Client: The site on my target, the addiction module killer protein from Halobacteriovoraceae, mixes exposed hydrocarbon with charged side chains. How does a minibinder cover the greasy parts without stranding the charges?

Target: MKIIKSSKFHKWYKKIDLTQKIQADVRITRILVDSHFGVFKKIDDIYELKFKTGLRVYYSFDGLQLILLLNGGRKNTKRDQNNDIEQAKVIYEEYLNGKSI

Starting binder: SKEKEFMDKLRKAFDPINDRLEAAIAVEAKAREKAIYDRYDAAGLLKSKKGLKAFKEELERLKQRMVKKYAKKMGESYMKAYLEIKAQ

The two are predicted to dock like this:
């Protein structure tokens, strides 16, 4: 399974500290290994990876490719979460339409 | 459905596994990062472009080792939870 990262995800990843990078990479590794079990729940083709720190990573799939769409979190309102989910859908649609994300 | 209930139980079992291992990652990563920083600082290596590059490369190697270690540990804990719930 291959990984595709949006520019927003990449910029976030560069800014987080070493601990957070390791935590994120471990969870992404589990997504790559465990996704075929269907254990992860999605909403409108967007999945959410939740960390206890309040950070969120939104992702989806294109066949066997994992698409890392963006980070969210730290603003824990339902409105902020809905905005992040809608932004992730836009990025995913751009990817599906052959655009650079 | 029975399949949906099974998957919900797995997701609920995974949350505390994630929390525990991510807390363990934080403890180990901060300690090991500090040790690397202190060694490079004491050697005066953080004052040059070349030394800073070597420091960042050592942090990258630390990251790779810890990711391998904890991804394995998390997978083993997931499998154990899966088998326990399946046996119910």
């Amino acid at each position: 399974m291959k990984i595709i990262k949006s520019s927003k995800f990449h910029k976030w990843y560069k800014k987080i500290d070493l601990t957070q990078k390791i935590q994120a990479d471990v969870r992404i590794t589990r997504i790559l290994v465990d996704s075929h079990f269907g254990v992860f729940k999605k909403i409108d083709d967007i999945y959410e990876l939740k960390f206890k720190t309040g950070l969120r990573v939104y992702y989806s799939f294109d066949g066997l490719q994992l698409i890392l769409l963006l980070n969210g979190g730290r603003k824990n309102t339902k409105r902020d979460q809905n905005n992040d989910i809608e932004q992730a859908k836009v990025i995913y649609e751009e990817y599906l339409n052959g655009k650079s994300i | 459905s029975k399949e949906k209930e099974f998957m919900d139980k797995l997701r609920k079992a995974f949350d505390p596994i994630n929390d525990r291992l991510e807390a363990a990652i934080a403890v180990e990563a901060k300690a090991r990062e500090k040790a690397i920083y202190d060694r490079y600082d004491a050697a005066g290596l953080l004052k040059s472009k070349k030394g800073l590059k070597a420091f960042k490369e050592e942090l990258e190697r630390l990251k790779q080792r810890m990711v391998k270690k904890y991804a394995k540990k998390m997978g083993e804990s997931y499998m154990k939870a899966y088998l326990e719930i399946k046996a119910q």

Consultant: It needs nonpolar surface that fits, with polar partners nearby. This 88-residue binder lays two helices against a target helix and neighboring loops. All structures and outcomes here come from computation, not measurement.

Client: The first trial changes the binder's arginine 11 to isoleucine and lysine 63 to arginine. Arg11 hydrogen-bonds to the target's Val39 backbone; Lys63 meets target Tyr13, Leu18, Ile22 and Asp25. Which way does binding move?

Consultant: Nowhere; the prediction stays about flat, so the start remains the current lead. Ile11 touches target Phe40 instead, while Arg63 keeps the Asp25 salt bridge but loses a Tyr13 hydrogen bond. A new bridge from binder Asp19 to target Lys52 may compensate.

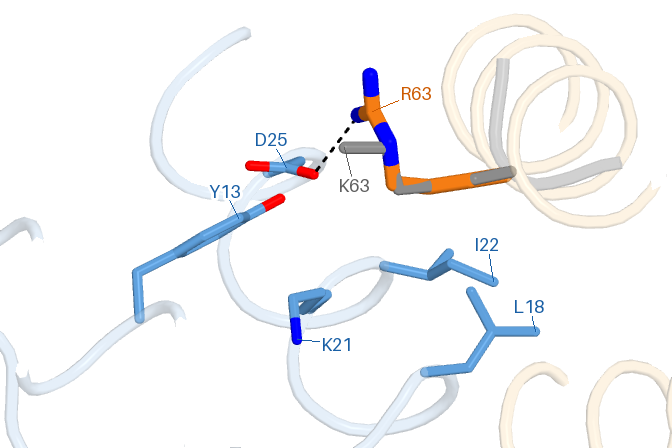
Lysine 63 to arginine near target Tyr13 and Asp25, with the old side chain gray, the new orange and target residues blue. Dashes in these pictures mark polar contacts in a single prediction; the description keeps to bonds found in a majority of the models.

Client: Take asparagine 18 to glutamate and glutamate 22 to threonine. Both originals touch target Arg27, Glu22 through a salt bridge, and Glu22 also meets Gln23 and Phe51. True or false: this binds less tightly than the current lead.

Consultant: True, as predicted. Glu18 bridges to Arg27, while Thr22 keeps only Gln23. Perhaps a negative charge at 18 cannot replace one at 22.

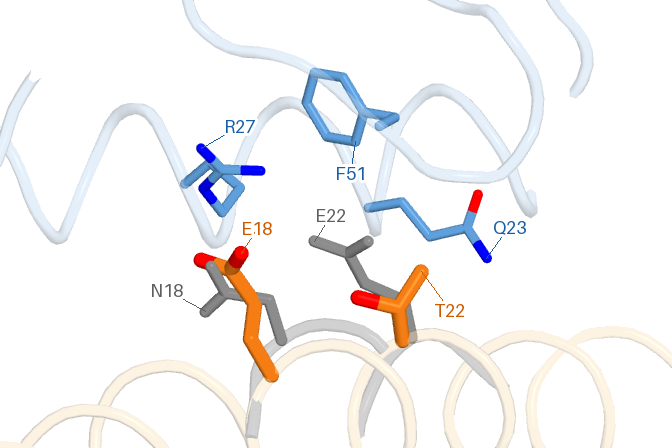
Glutamate 22 to threonine and asparagine 18 to glutamate, with target Gln23, Arg27 and Phe51.

Client: Next come tyrosine 70 to serine and methionine 74 to arginine. Both originals cover target Val26, and Met74 also reaches Arg27 and Arg30. Is binding tighter?

Consultant: No, it is predicted to be far weaker. Ser70 still touches Val26, and Arg74 meets target Thr29 and Arg30, but the binder shifts. Stripping hydrophobic cover while adding positive charge beside arginines probably hurts.

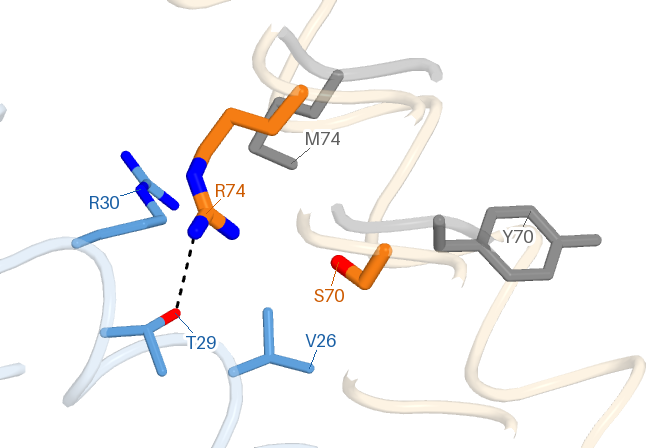
Methionine 74 to arginine and tyrosine 70 to serine near target Val26, Thr29 and Arg30, with the old binder overlaid on the new pose.

Client: Does lysine 30 to glutamate with valine 67 to asparagine tighten or loosen the complex? Lys30 grazes target Thr19; Val67 rests against Ile22, Asp25 and Val26.

Consultant: It loosens the modelled complex greatly. Glu30 still only grazes Thr19, while Asn67 retains just Asp25. A polar amide probably suits this greasy patch poorly.

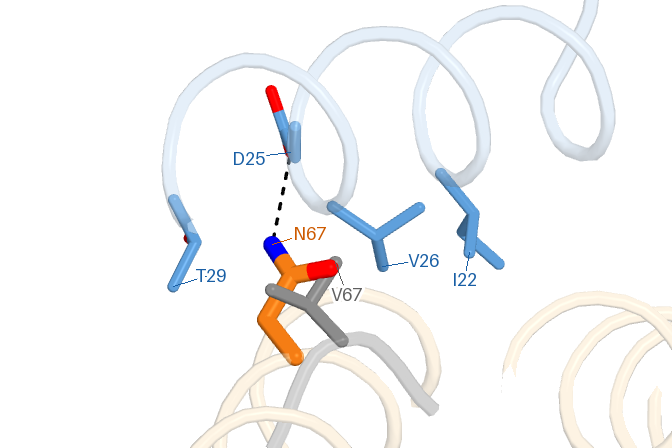
Valine 67 to asparagine, with target Ile22, Asp25 and Val26.

Client: Where does binding go with alanine 29 to asparagine and leucine 62 to methionine? Ala29 sits against target Thr19, and Leu62 skims Leu18.

Consultant: Sharply downward, in the prediction. The binder cannot be placed reliably, so its new contacts are unknown. Position 29 may lack room for more than a methyl group.

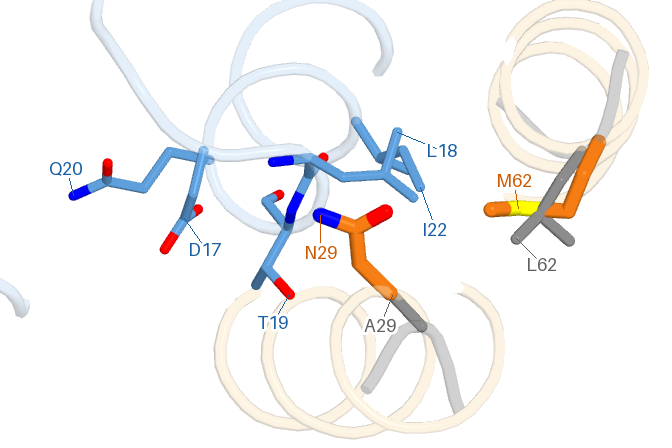
Alanine 29 to asparagine and leucine 62 to methionine, overlaid on the earlier pose near target Leu18 and Thr19.

Client: Consider glycine 75 to lysine and tyrosine 82 to leucine. Gly75 hardly reaches target Arg30, and Tyr82 has no consistent partner. True or false: binding weakens.

Consultant: False; computed binding is roughly equal. Lys75 lies against Arg30 and Leu82 against target Phe37, but added contact need not bring a net gain. Neither change is kept.

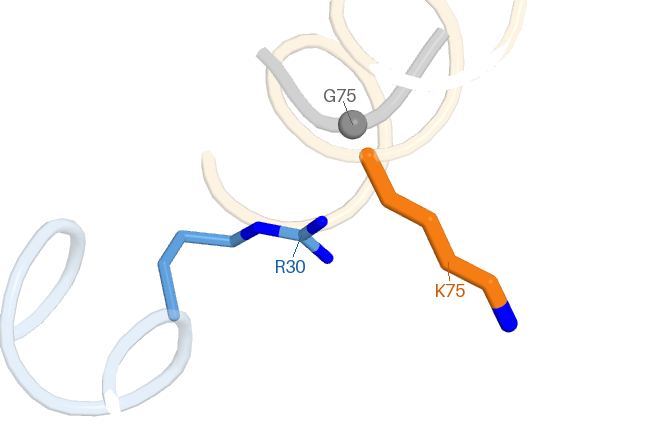
Glycine 75 to lysine beside target Arg30.

Client: What about glutamate 22 to glutamine and alanine 71 to leucine? Glu22 meets target Gln23, Arg27 and Phe51; Ala71 touches Thr29 and hydrogen-bonds through its backbone to Arg30. Does this bind more tightly?

Consultant: No, less tightly, by prediction. Gln22 holds only Gln23. Leu71 reaches target Val26, but binder Val67, Tyr70 and Met74 all lose it. Lost charge, crowding or both could be responsible.

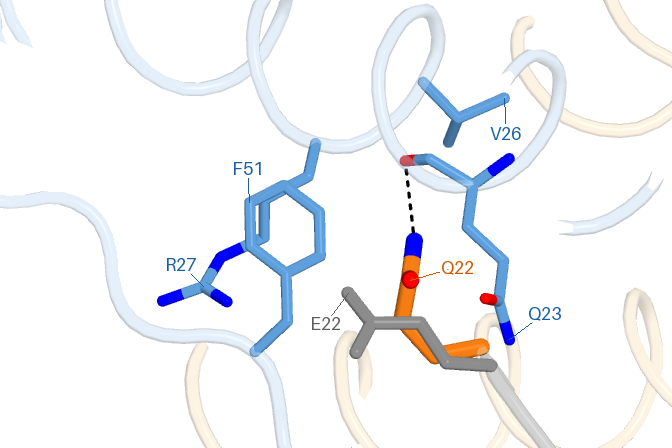
Glutamate 22 to glutamine, with target Gln23, Arg27 and Phe51.

Client: Does isoleucine 25 to tryptophan with alanine 26 to histidine tighten or loosen things? Ile25 lies on target Ile22 and Gln23; Ala26 brushes Thr19 and Gln23.

Consultant: The computed complex is much looser, with no dependable placement to inspect. Two large rings may not fit against the target helix.

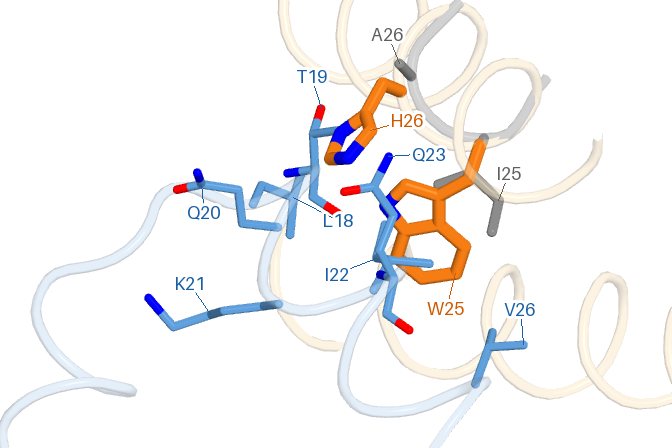
Isoleucine 25 to tryptophan and alanine 26 to histidine, overlaid on the earlier pose near target Thr19, Ile22 and Gln23.

Client: Now alanine 26 to methionine and valine 67 to tyrosine. Ala26 has those same light contacts, and Val67 has target Ile22, Asp25 and Val26. Which direction does binding take?

Consultant: Predicted binding stays about level, so the current lead stands. Met26 rests on target Thr19. Tyr67 gives up Ile22 but keeps Asp25 and Val26 and hydrogen-bonds to Thr29. Binder Tyr70 and Ala71 lose contacts, so gains and losses may cancel.

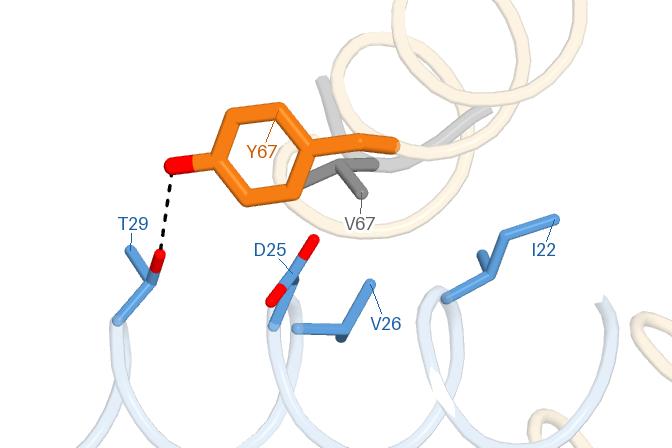
Valine 67 to tyrosine, with target Ile22, Asp25, Val26 and Thr29.

Client: Take arginine 11 to leucine and glycine 75 to tryptophan. Arg11 holds target Val39, and Gly75 skims Arg30. True or false: the variant binds less tightly.

Consultant: True, in the model. Leu11 touches Val39 without the hydrogen bond, Trp75 finds target Val33, and binder Glu22 loses packing against Arg27. Isoleucine at 11 also forfeits that hydrogen bond with no net penalty, so tryptophan's bulk is a plausible cause.

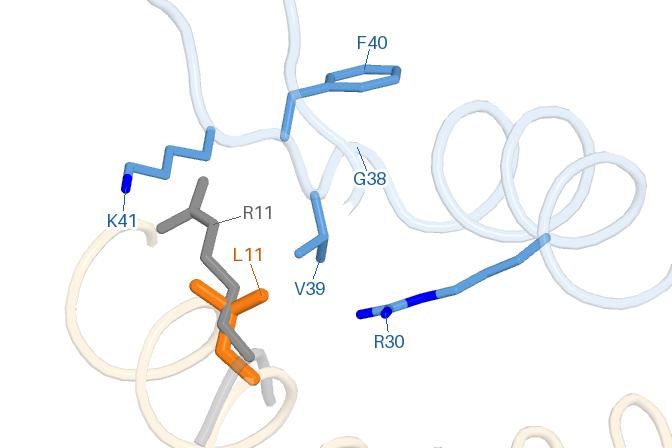
Arginine 11 to leucine near target Gly38, Val39 and Phe40.

Client: With alanine 54 to glutamate and methionine 79 to glutamine, neither original touches the target consistently. Is binding tighter than the current lead's?

Consultant: Yes, it is predicted to be tighter, and this becomes the current lead. Neither new residue has a steady partner either, so contacts don't explain the gain.

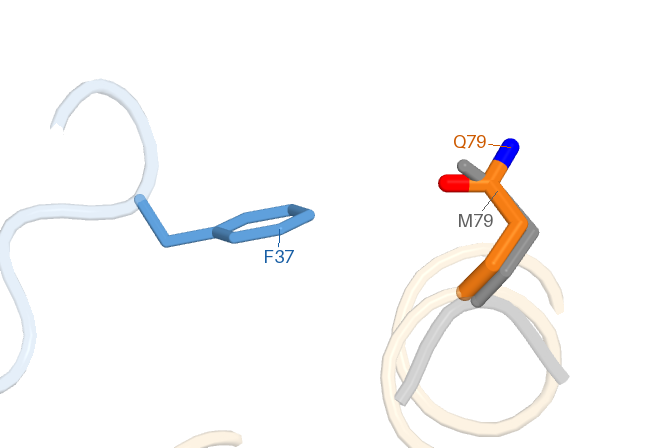
Methionine 79 to glutamine, with target Phe37.

Client: On that design, does proline 16 to lysine with glutamate 22 to aspartate tighten or loosen the complex? Pro16 has no regular partner; Glu22 meets target Gln23, Arg27 and Phe51.

Consultant: It tightens the modelled complex, and both changes join the current lead. Lys16 makes no steady contact, Asp22 keeps only Gln23, and binder Ala71 settles against target Arg30. The Arg27 salt bridge thus looks dispensable, though nearby negative charge may still help. Removing proline may also steady the helix, but the two changes cannot be separated.

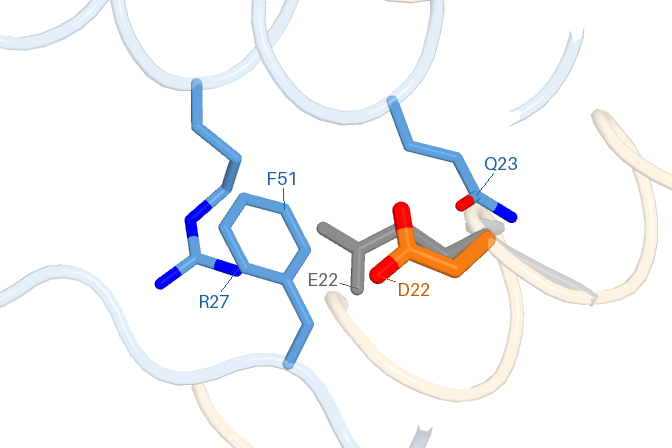
Glutamate 22 to aspartate, with target Gln23, Arg27 and Phe51.

Client: Which way does binding move with alanine 71 to valine and tyrosine 82 to arginine? In the current lead, Ala71 touches target Arg30 and Tyr82 touches Phe37.

Consultant: Steeply downward, by prediction. Val71 adds contact with target Val26 and Thr29, but Arg82 scarcely reaches Phe37, and binder Tyr78 loses it. Uncovering that ring may be costly, as may valine's branching within a helix.

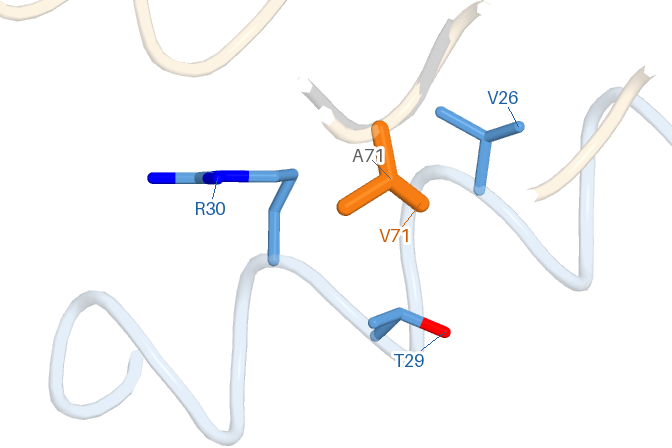
Alanine 71 to valine, with target Val26, Thr29 and Arg30.

Client: Consider asparagine 18 to histidine and isoleucine 25 to tyrosine. Asn18 touches target Arg27; Ile25 covers Ile22 and Gln23. True or false: binding is weaker.

Consultant: True; computed binding is far weaker. The binder moves, His18 meets target Met1, and Tyr25 has no lasting partner. As with tryptophan, a ring at 25 may be too bulky.

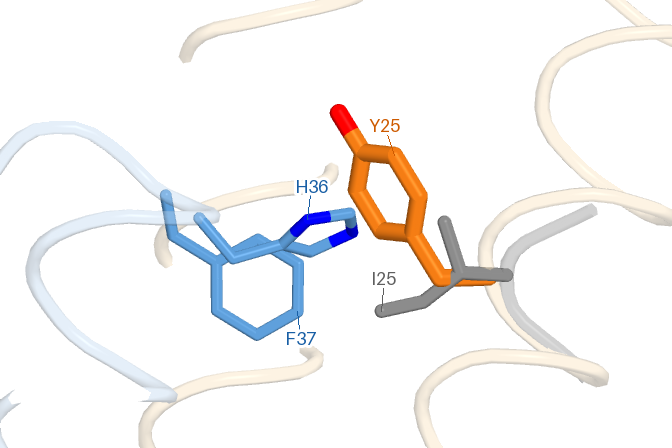
Isoleucine 25 to tyrosine, with target His36 and Phe37 and the old binder overlaid on the new pose.

Client: Does phenylalanine 14 to leucine with tyrosine 70 to tryptophan give tighter binding? Phe14 spans target Phe37 and Val39, while Tyr70 covers Val26.

Consultant: No, predicted binding is weaker. Leu14 only brushes Val39, and Trp70 only brushes Val26. Both remain hydrophobic, which suggests that shape matters too.

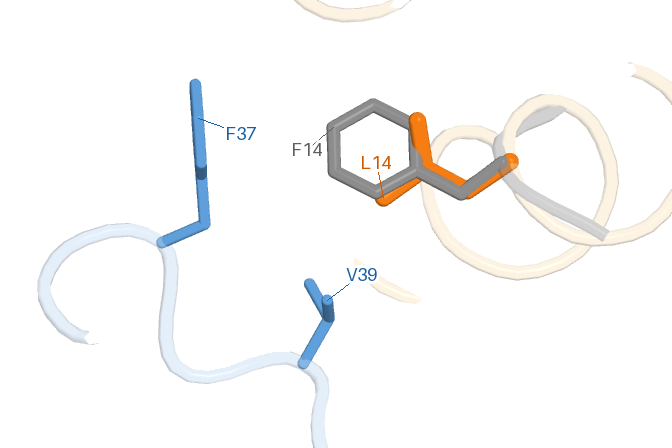
Phenylalanine 14 to leucine, with target Phe37 and Val39.

Client: Does aspartate 19 to tyrosine with lysine 63 to glutamate tighten or loosen the complex? Asp19 touches target Lys52; Lys63 bridges to Asp25 and meets Tyr13, Leu18 and Ile22.

Consultant: It loosens the modelled complex. Tyr19 still touches Lys52 and Glu63 keeps the same neighbors, but it now faces Asp25 with a like charge. Repulsion probably contributes, and losing the acid near Lys52 may too.

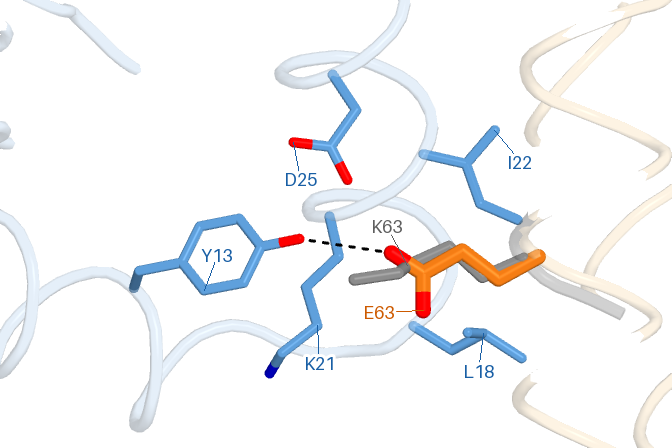
Lysine 63 to glutamate, with target Tyr13, Leu18, Ile22 and Asp25.

Client: Which design comes out best overall?

Consultant: The one carrying proline 16 to lysine, glutamate 22 to aspartate, alanine 54 to glutamate and methionine 79 to glutamine. It is predicted to bind far better than the start, with a confidently modelled interface.

Final binder: SKEKEFMDKLRKAFDKINDRLDAAIAVEAKAREKAIYDRYDAAGLLKSKKGLKEFKEELERLKQRMVKKYAKKMGESYQKAYLEIKAQ

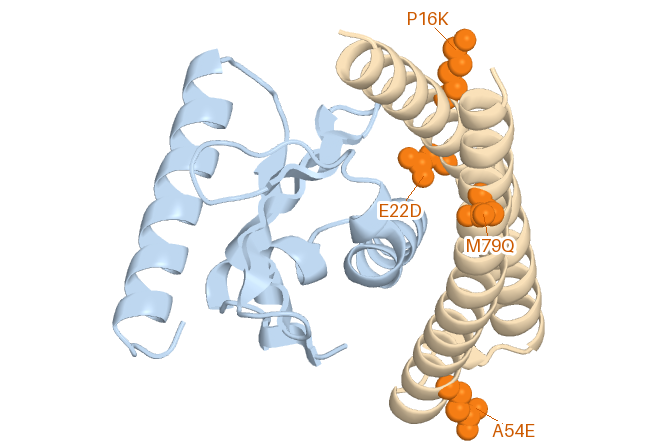
The whole final complex, with the target pale blue, the binder pale orange and side chains that differ from the start as orange spheres.

Client: So what does this target want from a binder?

Consultant: Since changes come in pairs, each position's preference is an inference. The predictions favor fitted hydrophobic cover: binder Ile25, Met66, Val67, Tyr70 and Met74 over target Ile22 and Val26, and binder Met7, Leu10, Phe14, Tyr78 and Tyr82 around target Phe37 and Val39.

On the binder they also favor small alanines at 29 and 71, a positive residue at 63 facing target Asp25, and an acid at 22 beside target Gln23. Away from the contacts, they favor polar residues at 16, 54 and 79. They argue against large rings at 25, a small polar amide at 67, arginine at 74 or 82, and negative charge at 63.